# Mutating a minibinder against a HigA family antidote protein

The target is the HigA family addiction module antidote protein from Rhizobium rosettiformans.

Target sequence: MSDFPPVHPGEVLIGDFLKPLGLSQKVLAKALCISQTHISDVVNGRRAISAETALRLSRYFGTTAEFWIGMQATYELELARDHYQHIIDAEVKPCIA

Starting binder sequence: QYSAKANLPSLKAFGLAIKKVLAGESGPTYRSTLAVNKFILENFKQEDTVEYFTELFKELEFSKEDIRKFKDILVKALPDLKEDIEEIFEEILR

Predicted complex (target, then binder):
Amino acid sequence: MSDFPPVHPGEVLIGDFLKPLGLSQKVLAKALCISQTHISDVVNGRRAISAETALRLSRYFGTTAEFWIGMQATYELELARDHYQHIIDAEVKPCIA
Amino acid sequence: QYSAKANLPSLKAFGLAIKKVLAGESGPTYRSTLAVNKFILENFKQEDTVEYFTELFKELEFSKEDIRKFKDILVKALPDLKEDIEEIFEEILR
Repeated sequence: MSDFPPVHPGEVLIGDFLKPLGLSQKVLAKALCISQTHISDVVNGRRAISAETALRLSRYFGTTAEFWIGMQATYELELARDHYQHIIDAEVKPCIA
Repeated sequence: QYSAKANLPSLKAFGLAIKKVLAGESGPTYRSTLAVNKFILENFKQEDTVEYFTELFKELEFSKEDIRKFKDILVKALPDLKEDIEEIFEEILR
């Protein structure tokens, strides 16, 4: 596996949606009817994409909400593996092992 | 005409992001585009993935050469998915 660190869905929002479409975070916040601070926190990886935000993004960009929620869940799982997998392997035994 | 997959990421936005990757972009779009493709490859049925990329490449007029270059980028970046990627792109290039 190459050096491919976990990617927060906010990075996807700016890299694959805002930048290619020429949209600012301010315009997006207005279009989604949520605060500019909320959008900034998401884009900078400080805030998770909630189900409500995923529905708003899906409406605006024509995605599914599942796309955004799935990417958030994938990010969180990859981070958890990086931080905890070694500890979990040491202290939690498989039920059928 | 209408499919549950029509709500996947905007074909224009994703197509433009892929073109930036093919042009040698190494910044934030490179990382985010790889993450999106990894997610699609891992979570969507192969038939839906083939349909999505076929429509995307057609609408944004990707050449066969560019499609093959993008496949090679994905295989290099996501070696655990190599067999899946090659099978999917074989169908796309038919």

All structures and effects on binding here are computed, not measured, and reflect how a structure prediction model judges the interface.

Round 1. Problem: Is the Arg31Ser/Leu34Ser variant predicted to weaken or strengthen the binder's association with the target? Solution: It weakens it, so the starting design remains the parent sequence, the best so far and the basis for the next round. In binder helix 2, Arg31 forms a salt bridge with target Glu11, and Leu34 rests against target Phe4. The variant cannot be placed reliably. Serine offers neither charge nor hydrophobic bulk, so either mutation could be responsible.

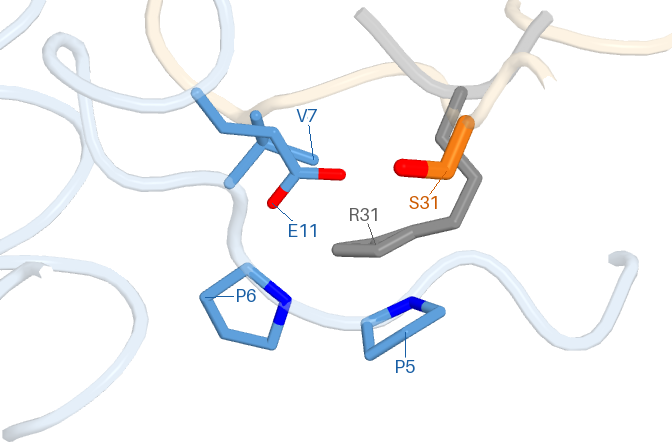
Arg31Ser, overlaid on the parent's pose near target Pro5, Pro6, Val7 and Glu11, with the old side chain gray, the new one orange and target residues blue. The close-ups each come from a single predicted structure, whose polar contacts are dashed; only those that persist from model to model count as bonds in the text.

Round 2. Problem: Does Leu34Phe improve predicted binding? Solution: No, it worsens it, and Leu34 stays. Leucine contacts target Phe4, whereas the variant has no dependable pose. Both side chains are hydrophobic, which suggests that size or shape matters here.

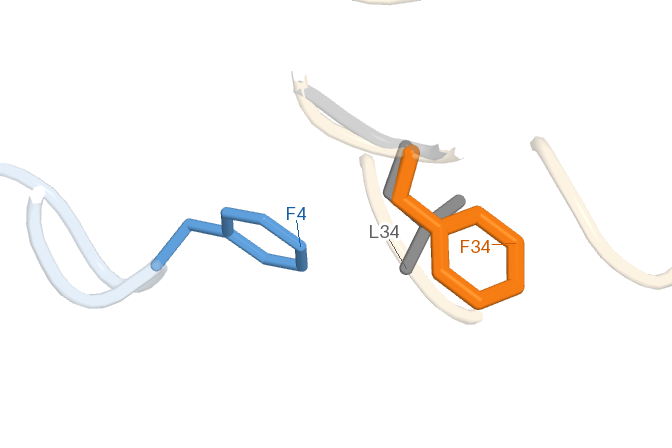
Leu34Phe beside target Phe4.

Round 3. Problem: Which way does predicted affinity move with Pro28Phe/Lys38Tyr? Solution: Downward, and the pair is dropped. In helix 2, Pro28 only grazes target Glu11 and Lys19, while Lys38 lies against target Phe4 and pairs with Glu78. Losing that salt bridge is a plausible cost, but the new pose is uncertain and neither mutation is tested alone.

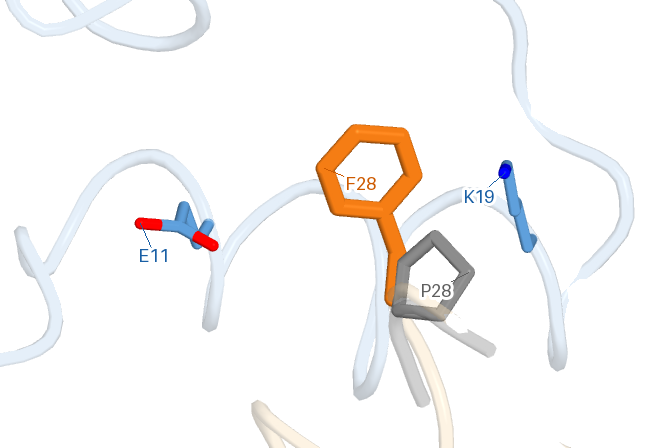
Pro28Phe with target Glu11 and Lys19.

Round 4. Problem: Does Phe39Ile compromise modelled recognition of the target? Solution: Yes, severely, so the parent sequence stands. Phe39 in helix 2 covers target Phe67, Gly70 and Met71. No reliable pose emerges with isoleucine, whose shorter, branched side chain probably cannot span this nonpolar patch as a ring does.

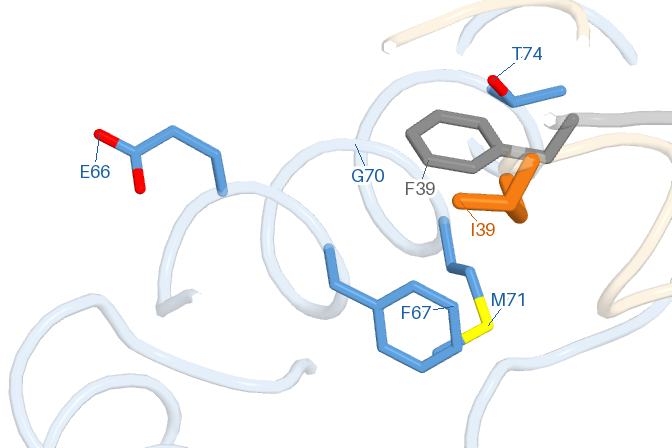
Phe39Ile with target Phe67, Gly70 and Met71.

Round 5. Problem: Does Phe14Pro/Glu42Gln weaken or strengthen the computed association? Solution: It strengthens it, and both mutations enter the parent sequence. Phe14 in helix 1 contacts target Asp16, Phe17 and Phe67, while proline only brushes Asp16. Position 42 in helix 2 has no lasting contact before or after. Binder Lys20 gains target Pro20, and binder Lys38 leaves target Phe4. These contacts do not readily explain the gain.

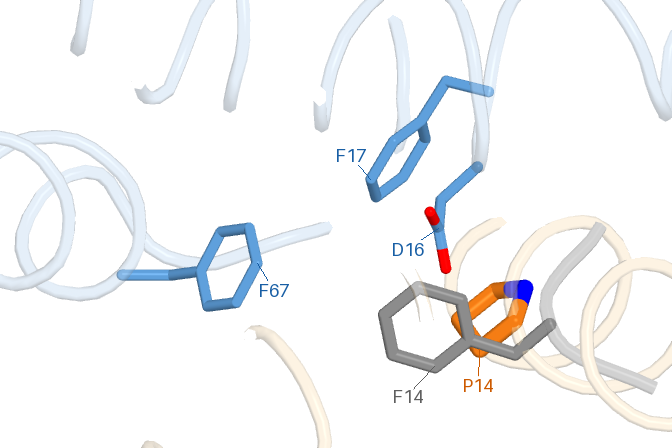
Phe14Pro with target Asp16, Phe17 and Phe67.

Round 6. Problem: Is Ala17Trp expected to make the design bind better? Solution: No, worse, and Ala17 stays. This helix 1 alanine sits against target Asp16, but tryptophan finds no steady partner. Binder Ser10 and Lys20 lose their packing with target Gly62 and Pro20, although binder Lys38 regains target Phe4. The large ring may not fit where a methyl group does.

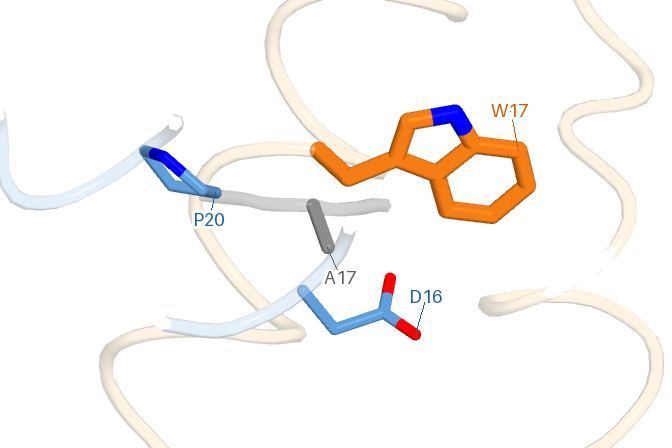
Ala17Trp with target Asp16 and Pro20.

Round 7. Problem: In which direction does Ser10Tyr/Ala13Tyr move computed affinity? Solution: Downward, so neither is kept. In the loop before helix 1, Tyr10 touches target Phe17, Gly62 and Thr63 but lacks serine's hydrogen bond to the Gly62 backbone. Tyr13 keeps alanine's partners, target Phe17 and Leu21. Binder Leu16 and Lys20 both lose target Pro20, suggesting that the added bulk displaces helix 1.

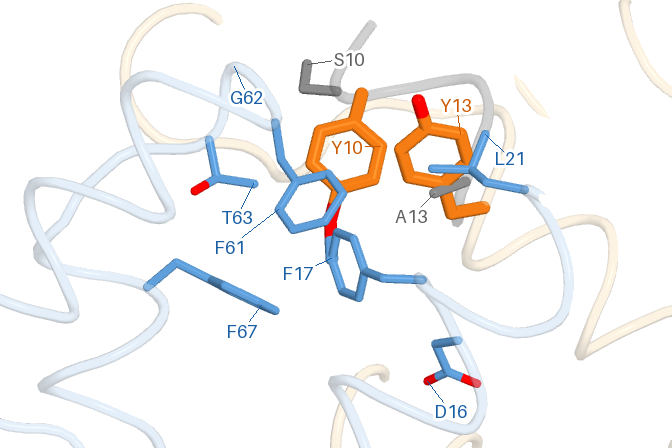
Ser10Tyr/Ala13Tyr with target Phe17, Leu21, Gly62 and Thr63.

Round 8. Problem: Does Thr33Ala compromise predicted recognition? Solution: Yes, and Thr33 is retained. This helix 2 threonine hydrogen bonds to target Asp16 through both backbone and side chain, and alanine keeps only the backbone bond. Binder Pro14 gains target Asp16 and Phe17, while binder Lys20 loses target Pro20. The new packing apparently cannot replace the hydroxyl's bond to the carboxylate.

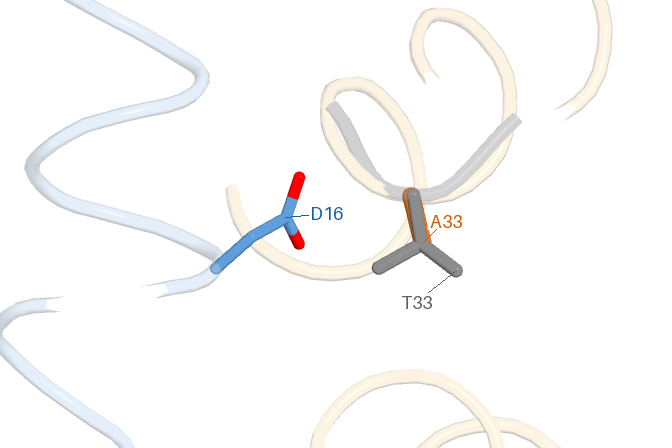
Thr33Ala beside target Asp16.

Round 9. Problem: Does Pro9His/Ser10Asn weaken or strengthen the modelled association? Solution: It strengthens it, giving a new parent sequence. Pro9 has no steady contact, but His9 lies against target Gly62 and Thr63 and hydrogen bonds to the Gly62 backbone through both its side chain and main chain. Asn10 bonds to Gly62 through its backbone, where serine uses its side chain. Binder Asn7 gains hydrogen bonds to target Thr64, and binder Leu8 meets target Thr63. Replacing proline frees a backbone NH, which may help the two loops pair, though neither mutation can be credited alone.

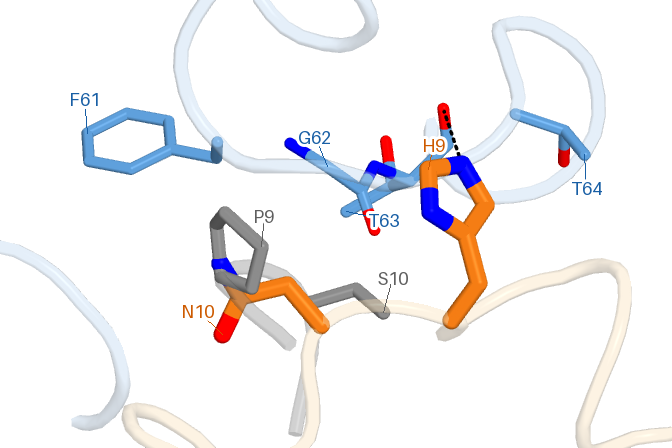
Pro9His/Ser10Asn with target Phe61, Gly62, Thr63 and Thr64.

Round 10. Problem: Does Lys20Phe improve computed binding? Solution: Yes, and it is carried forward. Lysine in helix 1 touches target Pro20, while phenylalanine reaches both Pro20 and Lys19. A neutral ring probably suits the proline ring and the hydrocarbon stem of Lys19 better than another positive charge does.

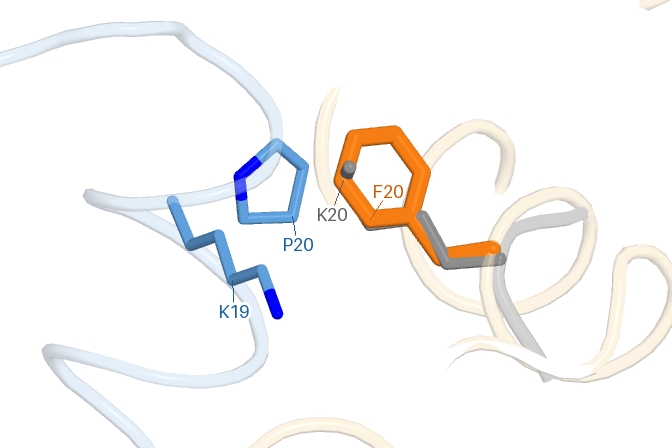
Lys20Phe with target Lys19 and Pro20.

Round 11. Problem: Which way does expected affinity move with Val36Thr? Solution: Sharply downward, so Val36 stays. Valine in helix 2 nestles against target Val12 and Phe67. Threonine keeps Phe67, loses Val12 and hydrogen bonds to target Asp16, while nearby contacts rearrange. The two side chains are similar in shape, so the likely cost is a hydroxyl in a hydrophobic site, even with a bonding partner.

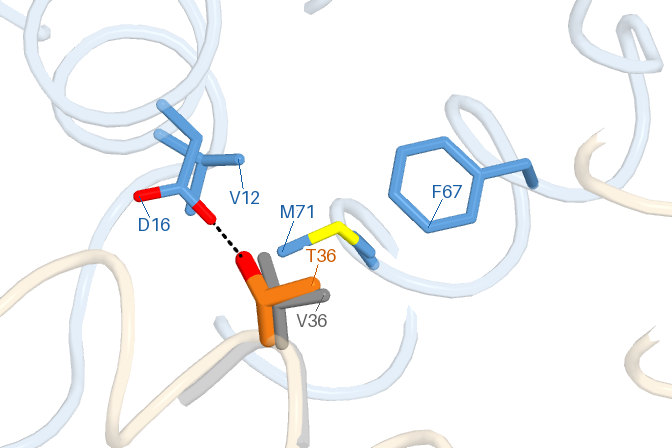
Val36Thr with target Val12, Asp16, Phe67 and Met71.

Round 12. Problem: Is Lys38Glu predicted to compromise recognition? Solution: Yes, greatly, and it is discarded. Lys38 forms salt bridges with target Asp3 and Glu78, whereas glutamate merely touches target Phe4 and is probably repelled by those acids. Binder residues 7 to 9 also lose contacts along target Gly62 to Thr64, suggesting a wider shift.

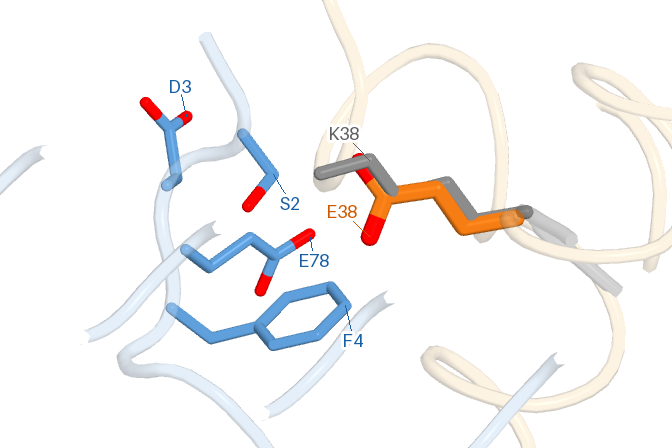
Lys38Glu with target Asp3, Phe4 and Glu78.

Round 13. Problem: Does Leu16Gln weaken or strengthen the predicted association? Solution: It does neither, and the parent sequence is unchanged. Both side chains reach target Pro20 from helix 1. Glutamine's methylene groups may supply all the nonpolar surface this contact needs.

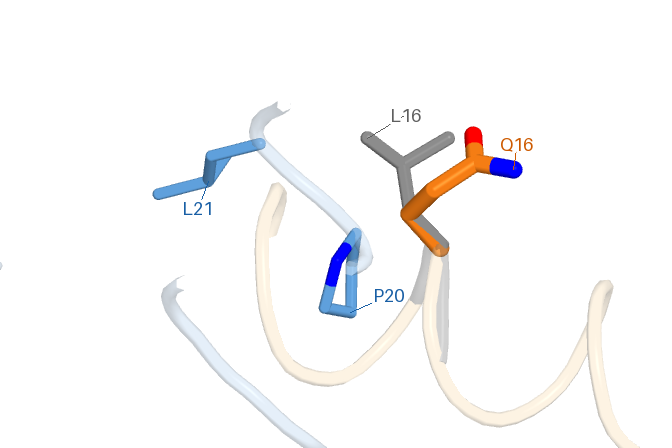
Leu16Gln with target Pro20 and Leu21.

Round 14. Problem: Does Lys12Ala/Ser32Pro improve modelled binding? Solution: No, it is far worse, and both are dropped. Lys12 in helix 1 leans on target Leu21, while Ser32 in helix 2 contacts target Glu11 and Val12 and hydrogen bonds to Asp16. The variant has no trustworthy pose. Proline removes the hydroxyl and may distort the helix, but shortening Lys12 could also contribute.

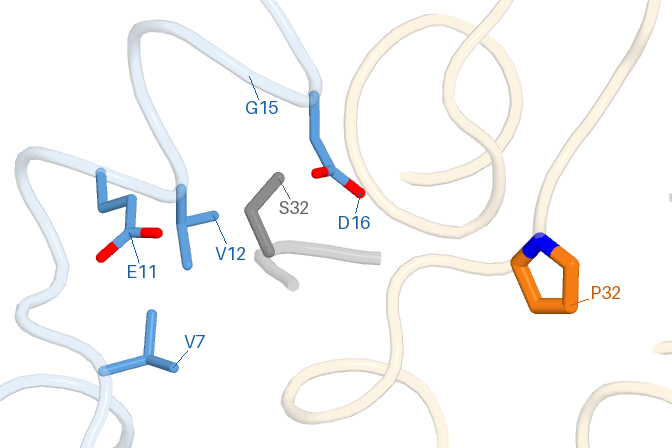
Ser32Pro, overlaid on the parent's pose, with target Glu11, Val12, Gly15 and Asp16.

Round 15. Problem: In which direction does Phe39Tyr move predicted affinity? Solution: Upward, and Tyr39 joins the parent sequence. Tyrosine keeps the contacts with target Phe67, Gly70 and Met71, consistent with this patch preferring a ring to isoleucine. Binder Tyr2 gains target Thr64, and binder Ala35 loses target Phe4. The added hydroxyl shows no hydrogen bond to the target, so the reason for the gain is unclear.

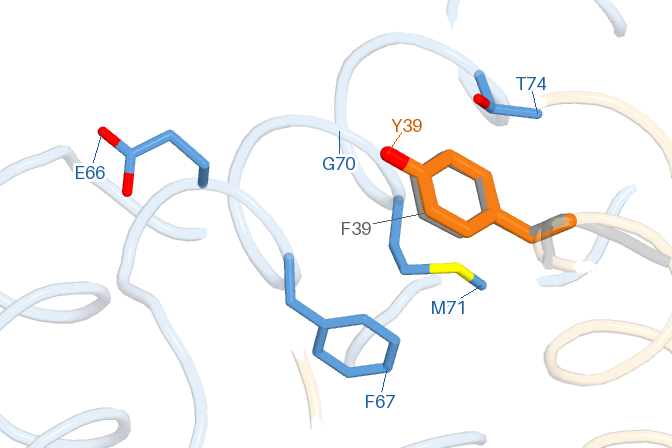
Phe39Tyr with target Phe67, Gly70 and Met71.

Round 16. Problem: Does Leu8Thr/His9Gln compromise computed recognition? Solution: Yes, so neither is adopted. Leu8 contacts target Thr63 and Phe67, while threonine only skims Gly62 and Thr64. Gln9 loses histidine's hold on target Gly62 and Thr63. Binder Asn7 loses its backbone bond to target Thr64, and binder Tyr2 detaches. The loop seems to loosen, which renewed contact between binder Ala35 and target Phe4 does not offset.

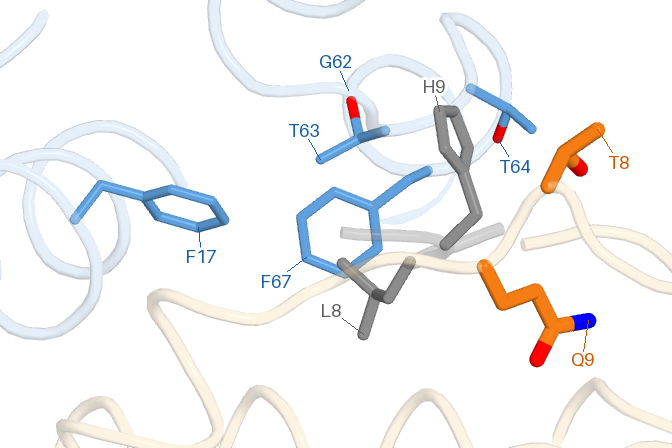
Leu8Thr/His9Gln with target Gly62, Thr63, Thr64 and Phe67.

Round 17. Problem: Does Leu34Phe/Ala35Val weaken or strengthen the expected association? Solution: It weakens it greatly, and the parent sequence stands. Leu34 and Ala35 meet target Phe4 and Val7, respectively, and the variant cannot be positioned with confidence. Extra bulk may crowd this face of helix 2, but Leu34Phe is already unfavorable alone in round 2, so valine's share is unknown.

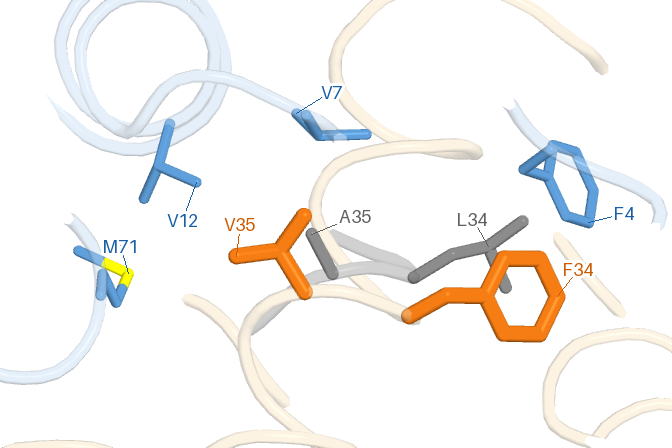
Leu34Phe/Ala35Val with target Phe4, Val7, Val12 and Met71.

Round 18. Problem: Does Leu34Phe alone improve predicted binding in the current parent sequence? Solution: No, it is far worse, and leucine remains. Phenylalanine still touches target Phe4, but binder Tyr2 and Thr29 lose packing with target Thr64 and Gly15, and binder Lys38 loses its salt bridge to target Asp3. Accommodating the ring may disturb contacts elsewhere.

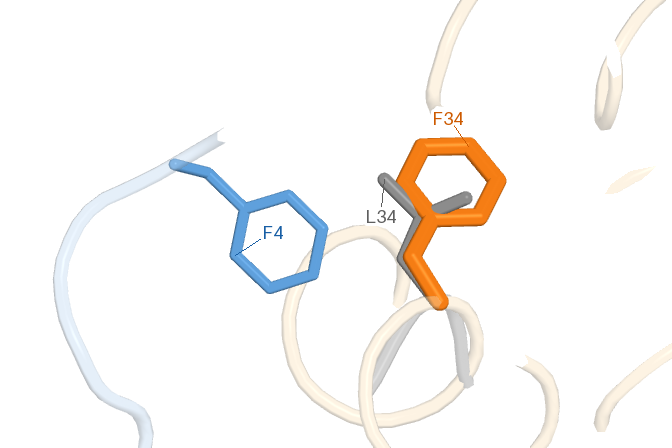
Leu34Phe beside target Phe4.

Round 19. Problem: Which way does modelled affinity move with Ser32Ala? Solution: Downward, so Ser32 stays. Serine touches target Val12 and hydrogen bonds to Asp16, while alanine simply rests against target Gly15 and Asp16. Binder Arg31 gains packing with target Glu11 but loses its bond to the Pro5 backbone, and binder Tyr2 disengages. As at position 33, the hydroxyl appears to matter.

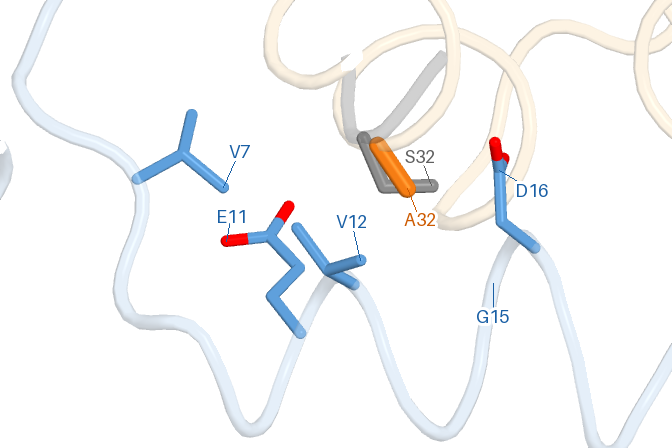
Ser32Ala with target Glu11, Val12, Gly15 and Asp16.

The best design overall is the parent sequence from round 15. It carries Pro9His/Ser10Asn/Phe14Pro/Lys20Phe/Phe39Tyr/Glu42Gln, has a confidently modelled interface and is predicted to bind far better than the start.

Final binder sequence: QYSAKANLHNLKAPGLAIKFVLAGESGPTYRSTLAVNKYILQNFKQEDTVEYFTELFKELEFSKEDIRKFKDILVKALPDLKEDIEEIFEEILR

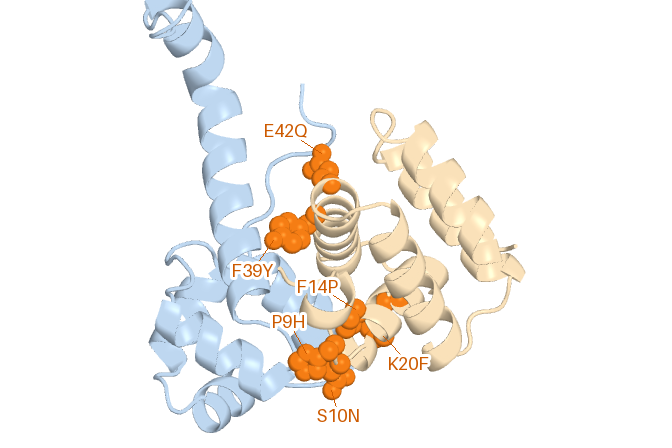
The final complex, with the target pale blue, the binder pale orange and side chains that differ from the start as orange spheres.

The predictions favor a binder whose helix 2 closely matches the target's chemistry. That means hydroxyls at 32 and 33 for target Asp16, nonpolar valine at 36 for target Val12 and Phe67, and a positive charge at 38 for target Asp3 and Glu78. They also favor leucine at 34 against target Phe4 and an aromatic ring at 39, preferably tyrosine, over target Phe67, Gly70 and Met71. Binder Arg31 pairs with target Glu11, though it is never tested alone.

Elsewhere, they favor a loop at 7 to 10 that pairs with the backbone of target Gly62 to Thr64, as it does with His9 and Asn10 together. In helix 1, phenylalanine at 20 suits target Lys19 and Pro20, and position 16 accepts leucine or glutamine. The predictions disfavor tryptophan at 17, paired tyrosines at 10 and 13, and alanine at 32 or 33. The single mutations they most strongly advise against are Leu34Phe, Val36Thr, Lys38Glu and Phe39Ile.